The target was the mannose-6-phosphate isomerase-like protein (cupin superfamily) of Rhizobium skierniewicense.

Target sequence: MIIVAEEDMRREEATPHGKIGMSTAFRMTADIPNRTMEFRKRILHSGSAIGTHPIDHDEVYYVVSGEGEVHSNDQTSFLGAGMMAYLYSGDTVGIRQIGETPLELIISYPLANLVFD

Starting antibody Fv, with VH and VL each numbered sequentially: VH: EVQLVESGPALVKPTQTLTLTCSFSGFSLSTRAVDISWIRQPPGKALEWLALILINENKNYITYSSSLKTRLTISKDTSKSQVVLTMTNMDPVDTATYYCARGRMGGEDNYGVFALWGRGTLVTVSS VL: QPVLTQPPSASGTPGQRVTISCSGSSSNIGGYGVSWYQQVPGTAPKLLIYGNDQRPSGVPDRFSGSKSATSASLAISGLQSEDEADYYCAAYDDSSNTYGVFGGGTKLTVL

Predicted structure:
């Protein structure tokens, strides 16, 4: 059993997939040996976004606080506290902060075993 | 066994259009997204990524090397399990071994991963 | 000039540990995972390491990877004569949206 506290993982950095503003990233599982999944927290500051990008695994965005606008391909939806977006492999996805407060996200996905045989 | 096989002409004249096909065996494009890239290697030189298609039921994600994007077109034929690369206006500097590769593009740690490579096909551009 | 920088050559004797470095930037290695490829002359590249330190099935555990800041390293322990090959690092570069920026390659010689 490995326990990780988010205060040990805090990094201020530009948002992924286009550097659309600033974020606070917590890569909670980054140092876990032989991990099979990722679990991350990211706070999107005002006006920031995770830019549009393709995914080849299923992925979830869960909102802890604040509000966002999530997109999957050509579909866009509101995402607020206590809501989760389920994003499918093969889709092009992203999320932007909206409203008055930072968007606090939990992001999780499997580390899909690649078929390299 | 999962395999990728490149096919196309071994010799192309300057200004002609190159068409390369990547054929898959041992798997289907059923319910899971498949990431296919084209990568080339001039003799004795480094690898160069050209183009990528992430195959989706509805709309594919497609992107190209910024320096070559006006010359490249990538497409799929899912009924034949094939991906096709077209490169216009070939020049002797485009002489290289051309590879197709199946890759990953999910999460920060999995972009730029080329998991399975074809054997490559040498294309010589000469008068 | 390759976007990622590798030493052009490396050497070792059987049984030794050899490391190969790869230097990049915040737009590639600094933000995204590194992969490593082995290319035996006359053959296609083969994936050795992905996600900085993950080995695909069938790759011996004597191959290992690591990353610190904008640099990465491939280590080969228990060096064997069949390890003589060219080795390439690669990463995604978000400044150019390039899904494979490669190092120039390192020729490993086993003495």

Every structure and binding outcome here was computed, and none was measured.

The first mutant combined VH L54N and M105F. In the starting design, which served as the template, VH L54 rested against target P54 and G90, while VH M105 lay on target P54 and D56 and hydrogen-bonded to D56 through its backbone. Against the template, the mutant lost heavily on predicted affinity. It could not be placed reliably on the target. A polar side chain and a rigid ring may both have fitted poorly around the proline, but their effects could not be separated.

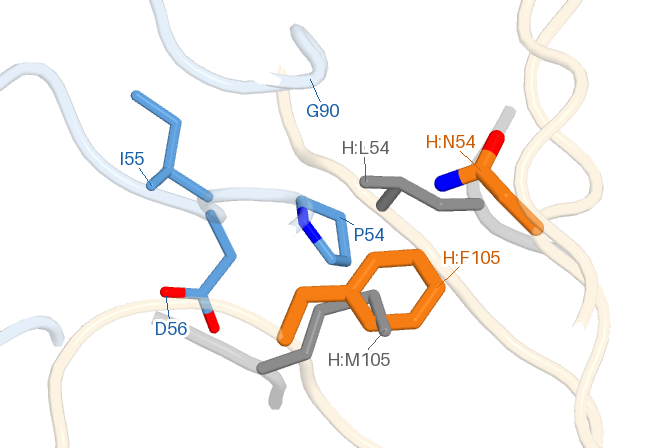
VH M105F and L54N near target P54, D56 and G90, with old side chains in gray, new ones in orange and target residues in blue. Each close-up shows one of several predicted models, with close polar atoms joined by dashes; some don't hold up in repeat predictions, and the text doesn't count them.

Next came VH Y111F with VL Y92F. VH Y111 had packed against target H17 and hydrogen-bonded to the P54 backbone, whereas VL Y92 had no stable contact. The predicted outcome for binding was an improvement, and this mutant became the template. VH F111 gave up the hydrogen bond but packed against both H17 and P54, and VL F92 grazed H17. VL D94 also engaged H17, and VH M105 added a main-chain bond with target D56, so the gain may have come from better seating of both CDR3 loops.

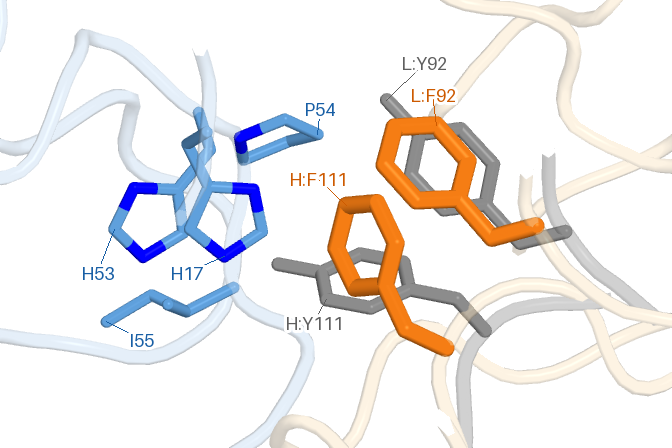
VH Y111F and VL Y92F beside target H17, H53 and P54.

VH N56S was evaluated with VL S26D and Y32A. VH N56 and VL Y32 had bonded to the target backbone at G90 and H17, respectively, and VL S26 had brushed target K19. The computed call was strongly unfavorable. VL D26 made a backbone hydrogen bond to K19, but both earlier bonds disappeared, the pose shifted, and VH R32 lost its bonds to target S89 and D91. The shorter serine and alanine probably could not reach the old partners.

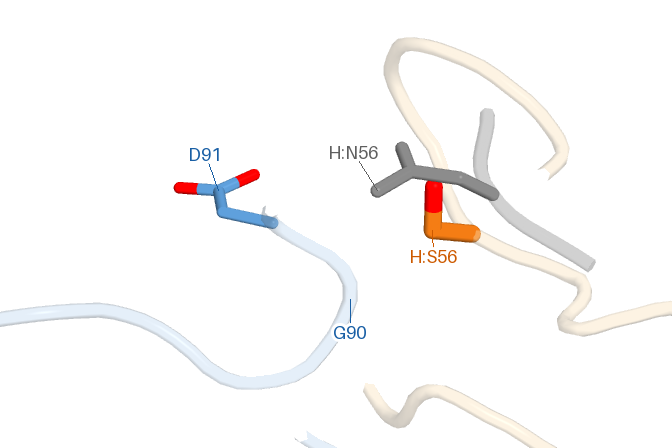
VH N56S beside target G90 and D91.

VH M105Y was paired with VL Q54W. The methionine had covered target P54 and D56, and the glutamine had no regular partner. This mutant fell far below the template in predicted affinity. VH Y105 kept the backbone bonds but no longer packed against D56, and VH A33 and F111 also lost packing. New contacts from VL W54 to target R35 and L111 did not compensate. Flexible methionine seemed to fit the surface better than a ring.

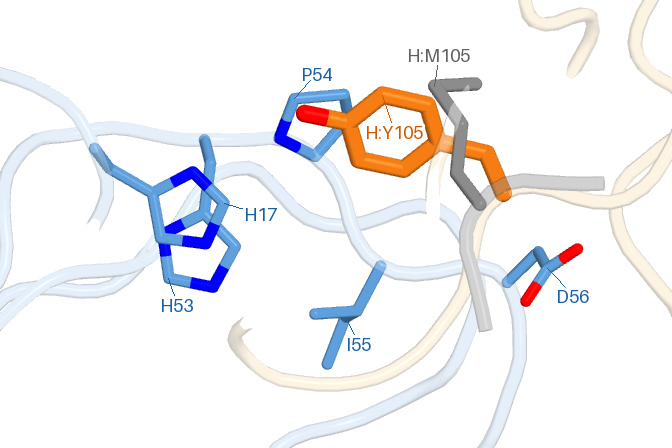
VH M105Y against target P54, I55 and D56.

The next mutations were VH R32S, G107K and D109L. VH R32 had held target S89 and D91, VH G107 had skimmed target H57 and Y109, and VH D109 had formed a salt bridge with target R35 while sitting near E38. The outcome was a steep decline in predicted binding, with no trustworthy pose. Removing an acid and adding a lysine plausibly made CDR-H3 too positive for the nearby target arginines.

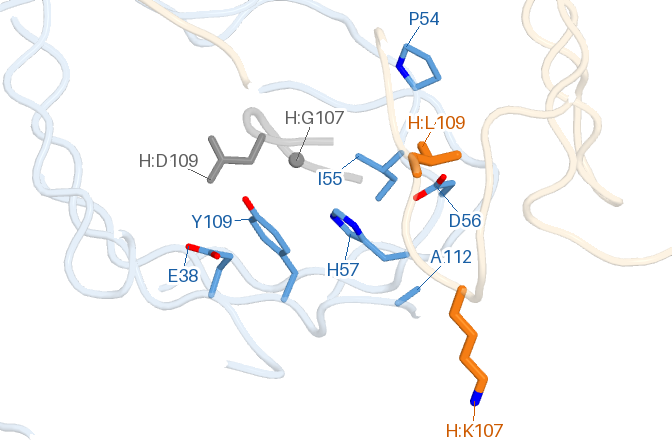
VH D109L and G107K laid onto the template's pose, near target E38, H57 and Y109.

VH N56D and G107S were tested together. The asparagine had bonded to the target G90 backbone, and the glycine had lightly touched target H57 and Y109. The prediction was strongly unfavorable. In a shifted pose, VH D56 only grazed target T52, VH S107 made a backbone bond to target H17, and VH R32 lost its bonds to target S89 and D91. Repulsion between the new aspartate and target D91 was one possible cause.

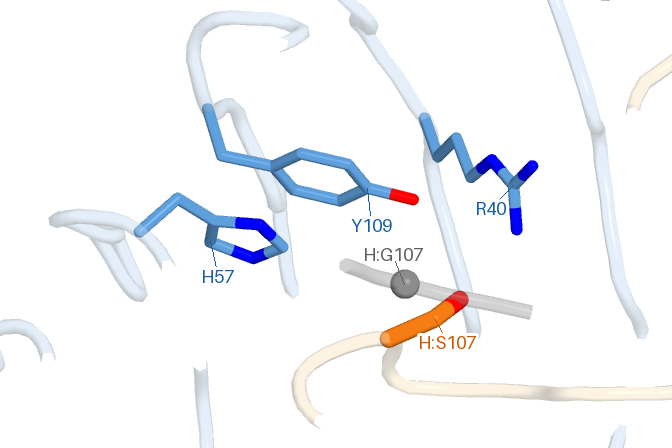
VH G107S near target R40, H57 and Y109.

Another mutant carried VH D109E and F111Y with VL F92W. VH D109 had paired with target R35, VH F111 had covered target H17 and P54, and VL F92 had just reached H17. It lost to the template by a wide margin in modelled affinity. VH E109 switched to target R40 and remained near the like charge of E38. Both new rings packed against H17, but VH Y111 missed P54, and VH R32 again lost its bonds. The longer acid may have pulled the loop out of position.

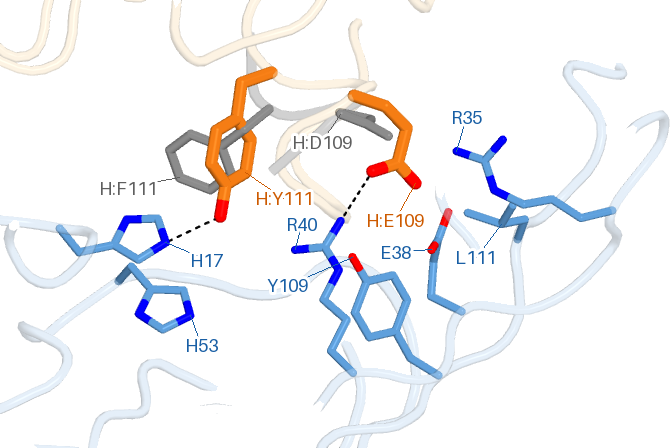
VH D109E and F111Y with target H17, R35, E38 and R40.

VH R32S, D35F and F111Y were then introduced. VH R32 had bonded to target S89 and D91, VH D35 had sat close to the like-charged target D56, and VH F111 had lain on target H17 and P54. Predicted binding improved, and the mutant became the template. VH F35 packed against P54 and D56, and VH Y111 contacted H17, H53 and P54, regaining its hydrogen bond. VH S32 made no lasting contact and VH N56 lost its bond, but VH K59 took over target S89, G90 and D91. Exchanging charge repulsion for packing at VH 35 was a likely contributor, though it was not tested alone.

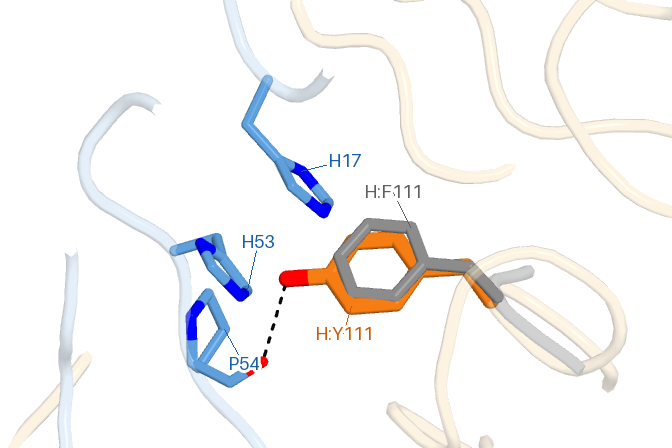
VH F111Y beside target H17, H53 and P54.

VH E108D and V113L were assessed with VL D94G. VH E108 had bridged target R27, R40 and R42 despite nearby E13, VH V113 had brushed target L114, and VL D94 had bonded to the target backbone at H17 and G18. The computed call was strongly unfavorable, and no dependable pose emerged. Shortening the acid and removing the VL side chain could have loosened two anchors at once.

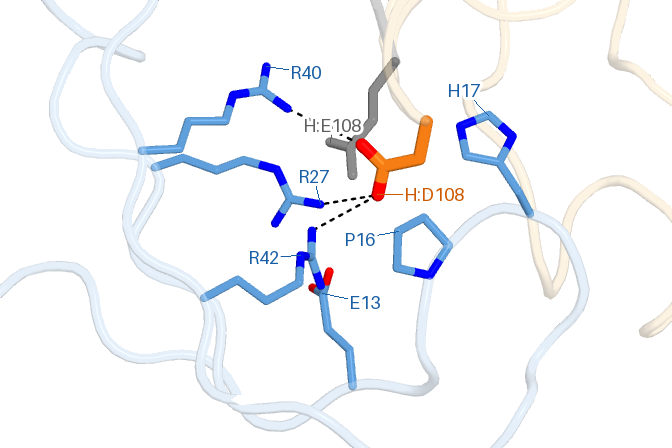
VH E108D among target R27, R40 and R42.

VH E108D was also combined with VH M105F. The glutamate had held the same arginines, and the methionine had stretched across target P54, I55 and D56. Against the template, this mutant lost on predicted affinity. VH D108 retained R27 and R40 but not R42, while VH F105 kept its backbone bonds but left P54. Both positions appeared to benefit from a long, flexible side chain.

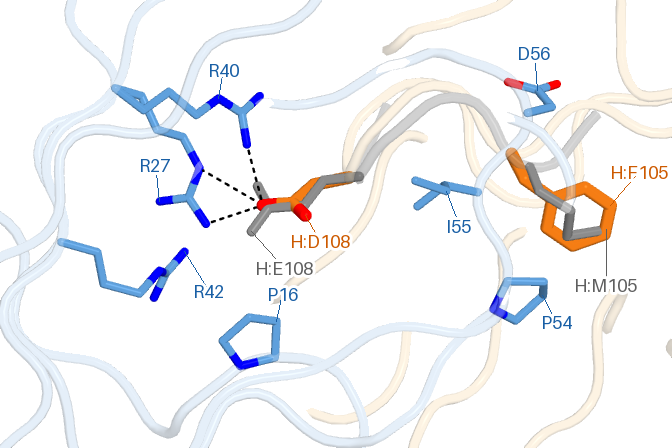
VH M105F and E108D with target P54, I55, D56, R27, R40 and R42.

The next mutant brought in VH G103A and F114L with VL T98V, all at positions without a consistent target contact. The outcome was a gain in predicted binding, and it was adopted as the template. VH A103 just reached target D56, and the other two still had no steady partner. Elsewhere, VH R102 and R104 gained salt bridges to target D117, while packing on target F116 and a bond from VL D94 to target H17 were lost. The mutated residues' own contacts did not explain the gain, which may have reflected reshaping at the base of CDR-H3.

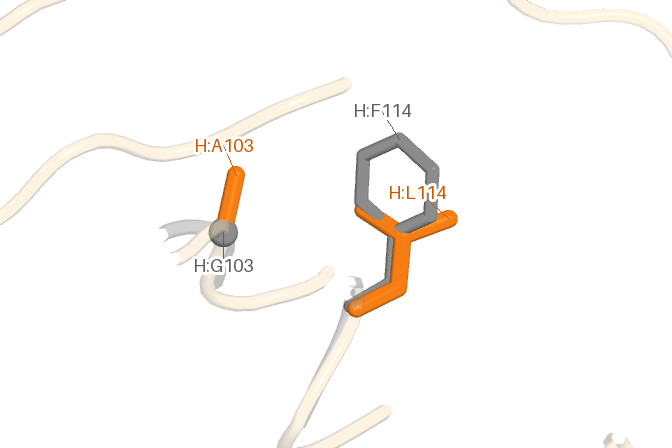
VH G103A and F114L, with no target residue close enough to be drawn.

VH G107R and D109S were evaluated next. The glycine had lain lightly against target H57 and Y109, and the aspartate had paired with target R35. The prediction was strongly unfavorable. VH R107 reached target E59 and Y109 but came close to the positive R40. VH S109 held nothing, and VH G106 lost its backbone bond to target D56. As with the earlier lysine and leucine, a bulkier, more positive loop tip seemed ill suited to this patch.

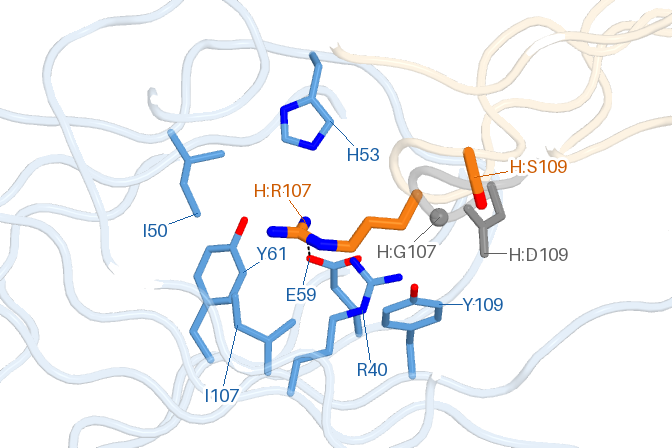
VH G107R and D109S near target R40, E59 and Y109.

VH E108Q was joined by VL Y32K and Y99W. VH E108 had bridged the target arginines, VL Y32 had bonded to the target H17 backbone, and VL Y99 had grazed target P54. The mutant trailed the template badly in predicted affinity. VH Q108 still hydrogen-bonded to R27, R40 and R42, VL K32 bonded to H17, and VL W99 packed against P54. With the partners preserved, the missing negative charge at VH 108 was the most plausible explanation.

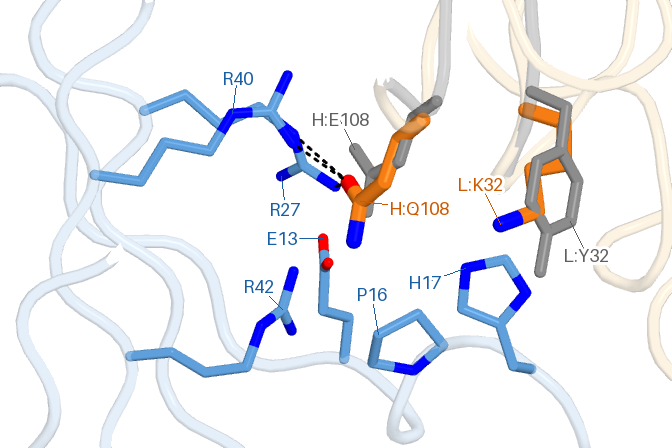
VH E108Q and VL Y32K with target H17, R27, R40 and R42.

VH A103H and R104H were made alongside VL S26Y. VH R104 had formed salt bridges with target D56 and D117, bonded to the N113 and L114 backbone, and packed against L114. VH A103 had brushed D56, and VL S26 had bonded to target K19. The outcome was a decline in modelled binding. VH H104 kept only the L114 packing, VH H103 lost contact, and VL Y26 scarcely reached K19. VH R102 also released D117, and renewed packing on target F116 did not make up the difference. Short, mostly neutral histidine probably could not span the two acids.

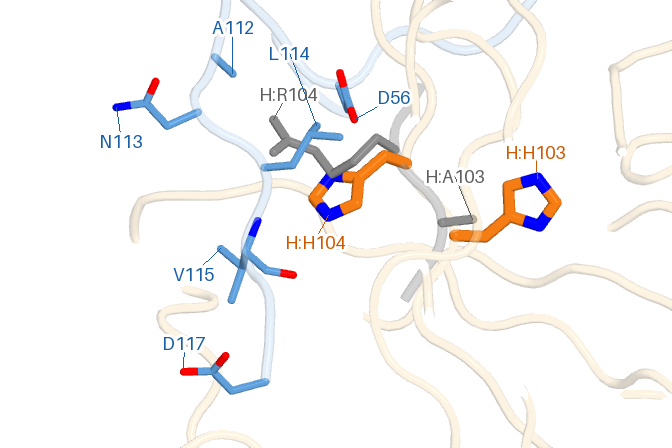
VH R104H and A103H near target D56, L114 and D117.

VH R104Y was tested with VH S32N and VL Y32H. The arginine had held the same network, VH S32 had skimmed target D117, and VL Y32 had bonded to the target H17 backbone. The computed call was unfavorable. VH Y104 packed only against target L114, VH N32 and VL H32 made glancing contacts, and VH R102 again lost D117. This too suggested that a ring could replace the arginine's packing but not its polar interactions.

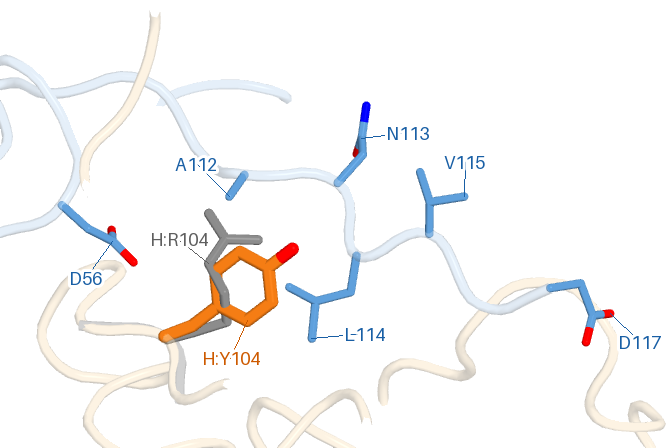
VH R104Y near target D56, N113, L114 and D117.

VH G107S was paired with VL G31S. VH G107 had grazed target H57 and Y109, and VL G31 had no stable partner. The mutant roughly tied with the template on predicted affinity and was not carried forward. VH S107 packed against Y109. VL S31 and D94 engaged target K19 while VL S26 and S27 released it, apparently an even trade. The tolerance for VH S107 here hinted that VH N56D had driven the earlier loss, although the templates differed.

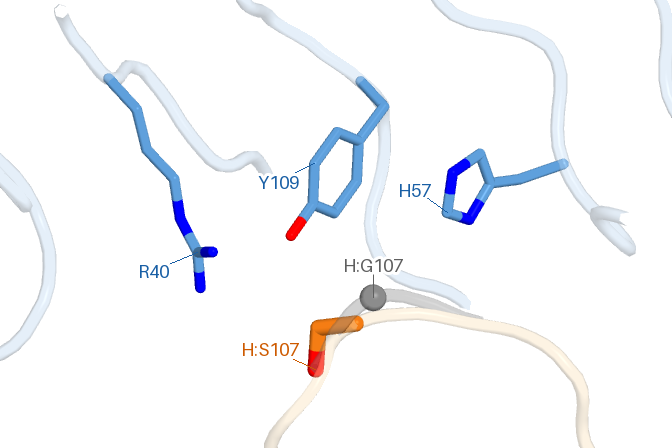
VH G107S beside target R40, H57 and Y109.

The best design was the template obtained with VH G103A, VH F114L and VL T98V. It also carried VH R32S, VH D35F and VL Y92F, with VH 111 restored to tyrosine. Its interface was modelled with confidence, and its predicted binding was far better than that of the starting Fv.

Final sequence: VH: EVQLVESGPALVKPTQTLTLTCSFSGFSLSTSAVFISWIRQPPGKALEWLALILINENKNYITYSSSLKTRLTISKDTSKSQVVLTMTNMDPVDTATYYCARARMGGEDNYGVLALWGRGTLVTVSS VL: QPVLTQPPSASGTPGQRVTISCSGSSSNIGGYGVSWYQQVPGTAPKLLIYGNDQRPSGVPDRFSGSKSATSASLAISGLQSEDEADYYCAAFDDSSNVYGVFGGGTKLTVL

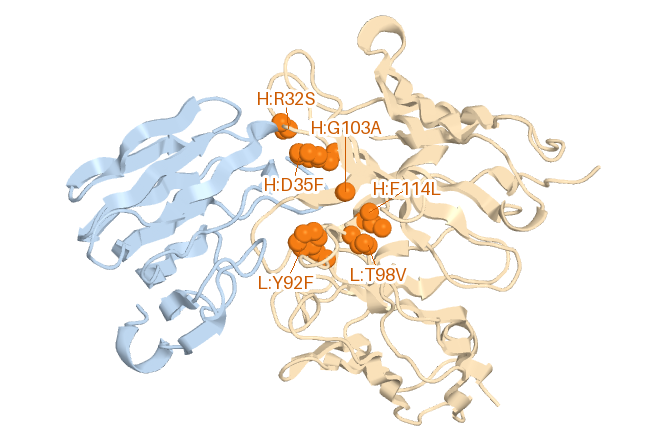
The final complex, with the target in pale blue, the binder in pale orange and side chains that differ from the start as orange spheres.

Mutations always came in groups, so preferences at single positions remained inferences. The predictions favored a CDR-H3 matched to the target's charges: glutamate at VH 108 for target R27, R40 and R42, aspartate at VH 109 for target R35, and arginines at VH 102 and 104 for target D117, the latter also reaching D56. Along target P54 to D56, they favored flexible methionine at VH 105, backbone bonds from VH 105 and 106, phenylalanine in place of an acid at VH 35, and an aromatic ring at VH 111 that also covered target H17. At the edges, VH K59 held target S89 to D91, while VL S26, S27 and Y32 supplied hydrogen bonds to target K19 and H17. The predictions disfavored mutants with rings at VH 104 or 105, a shorter or neutral residue at VH 108, a large cation at VH 107, or replacements for VH N56 or D109.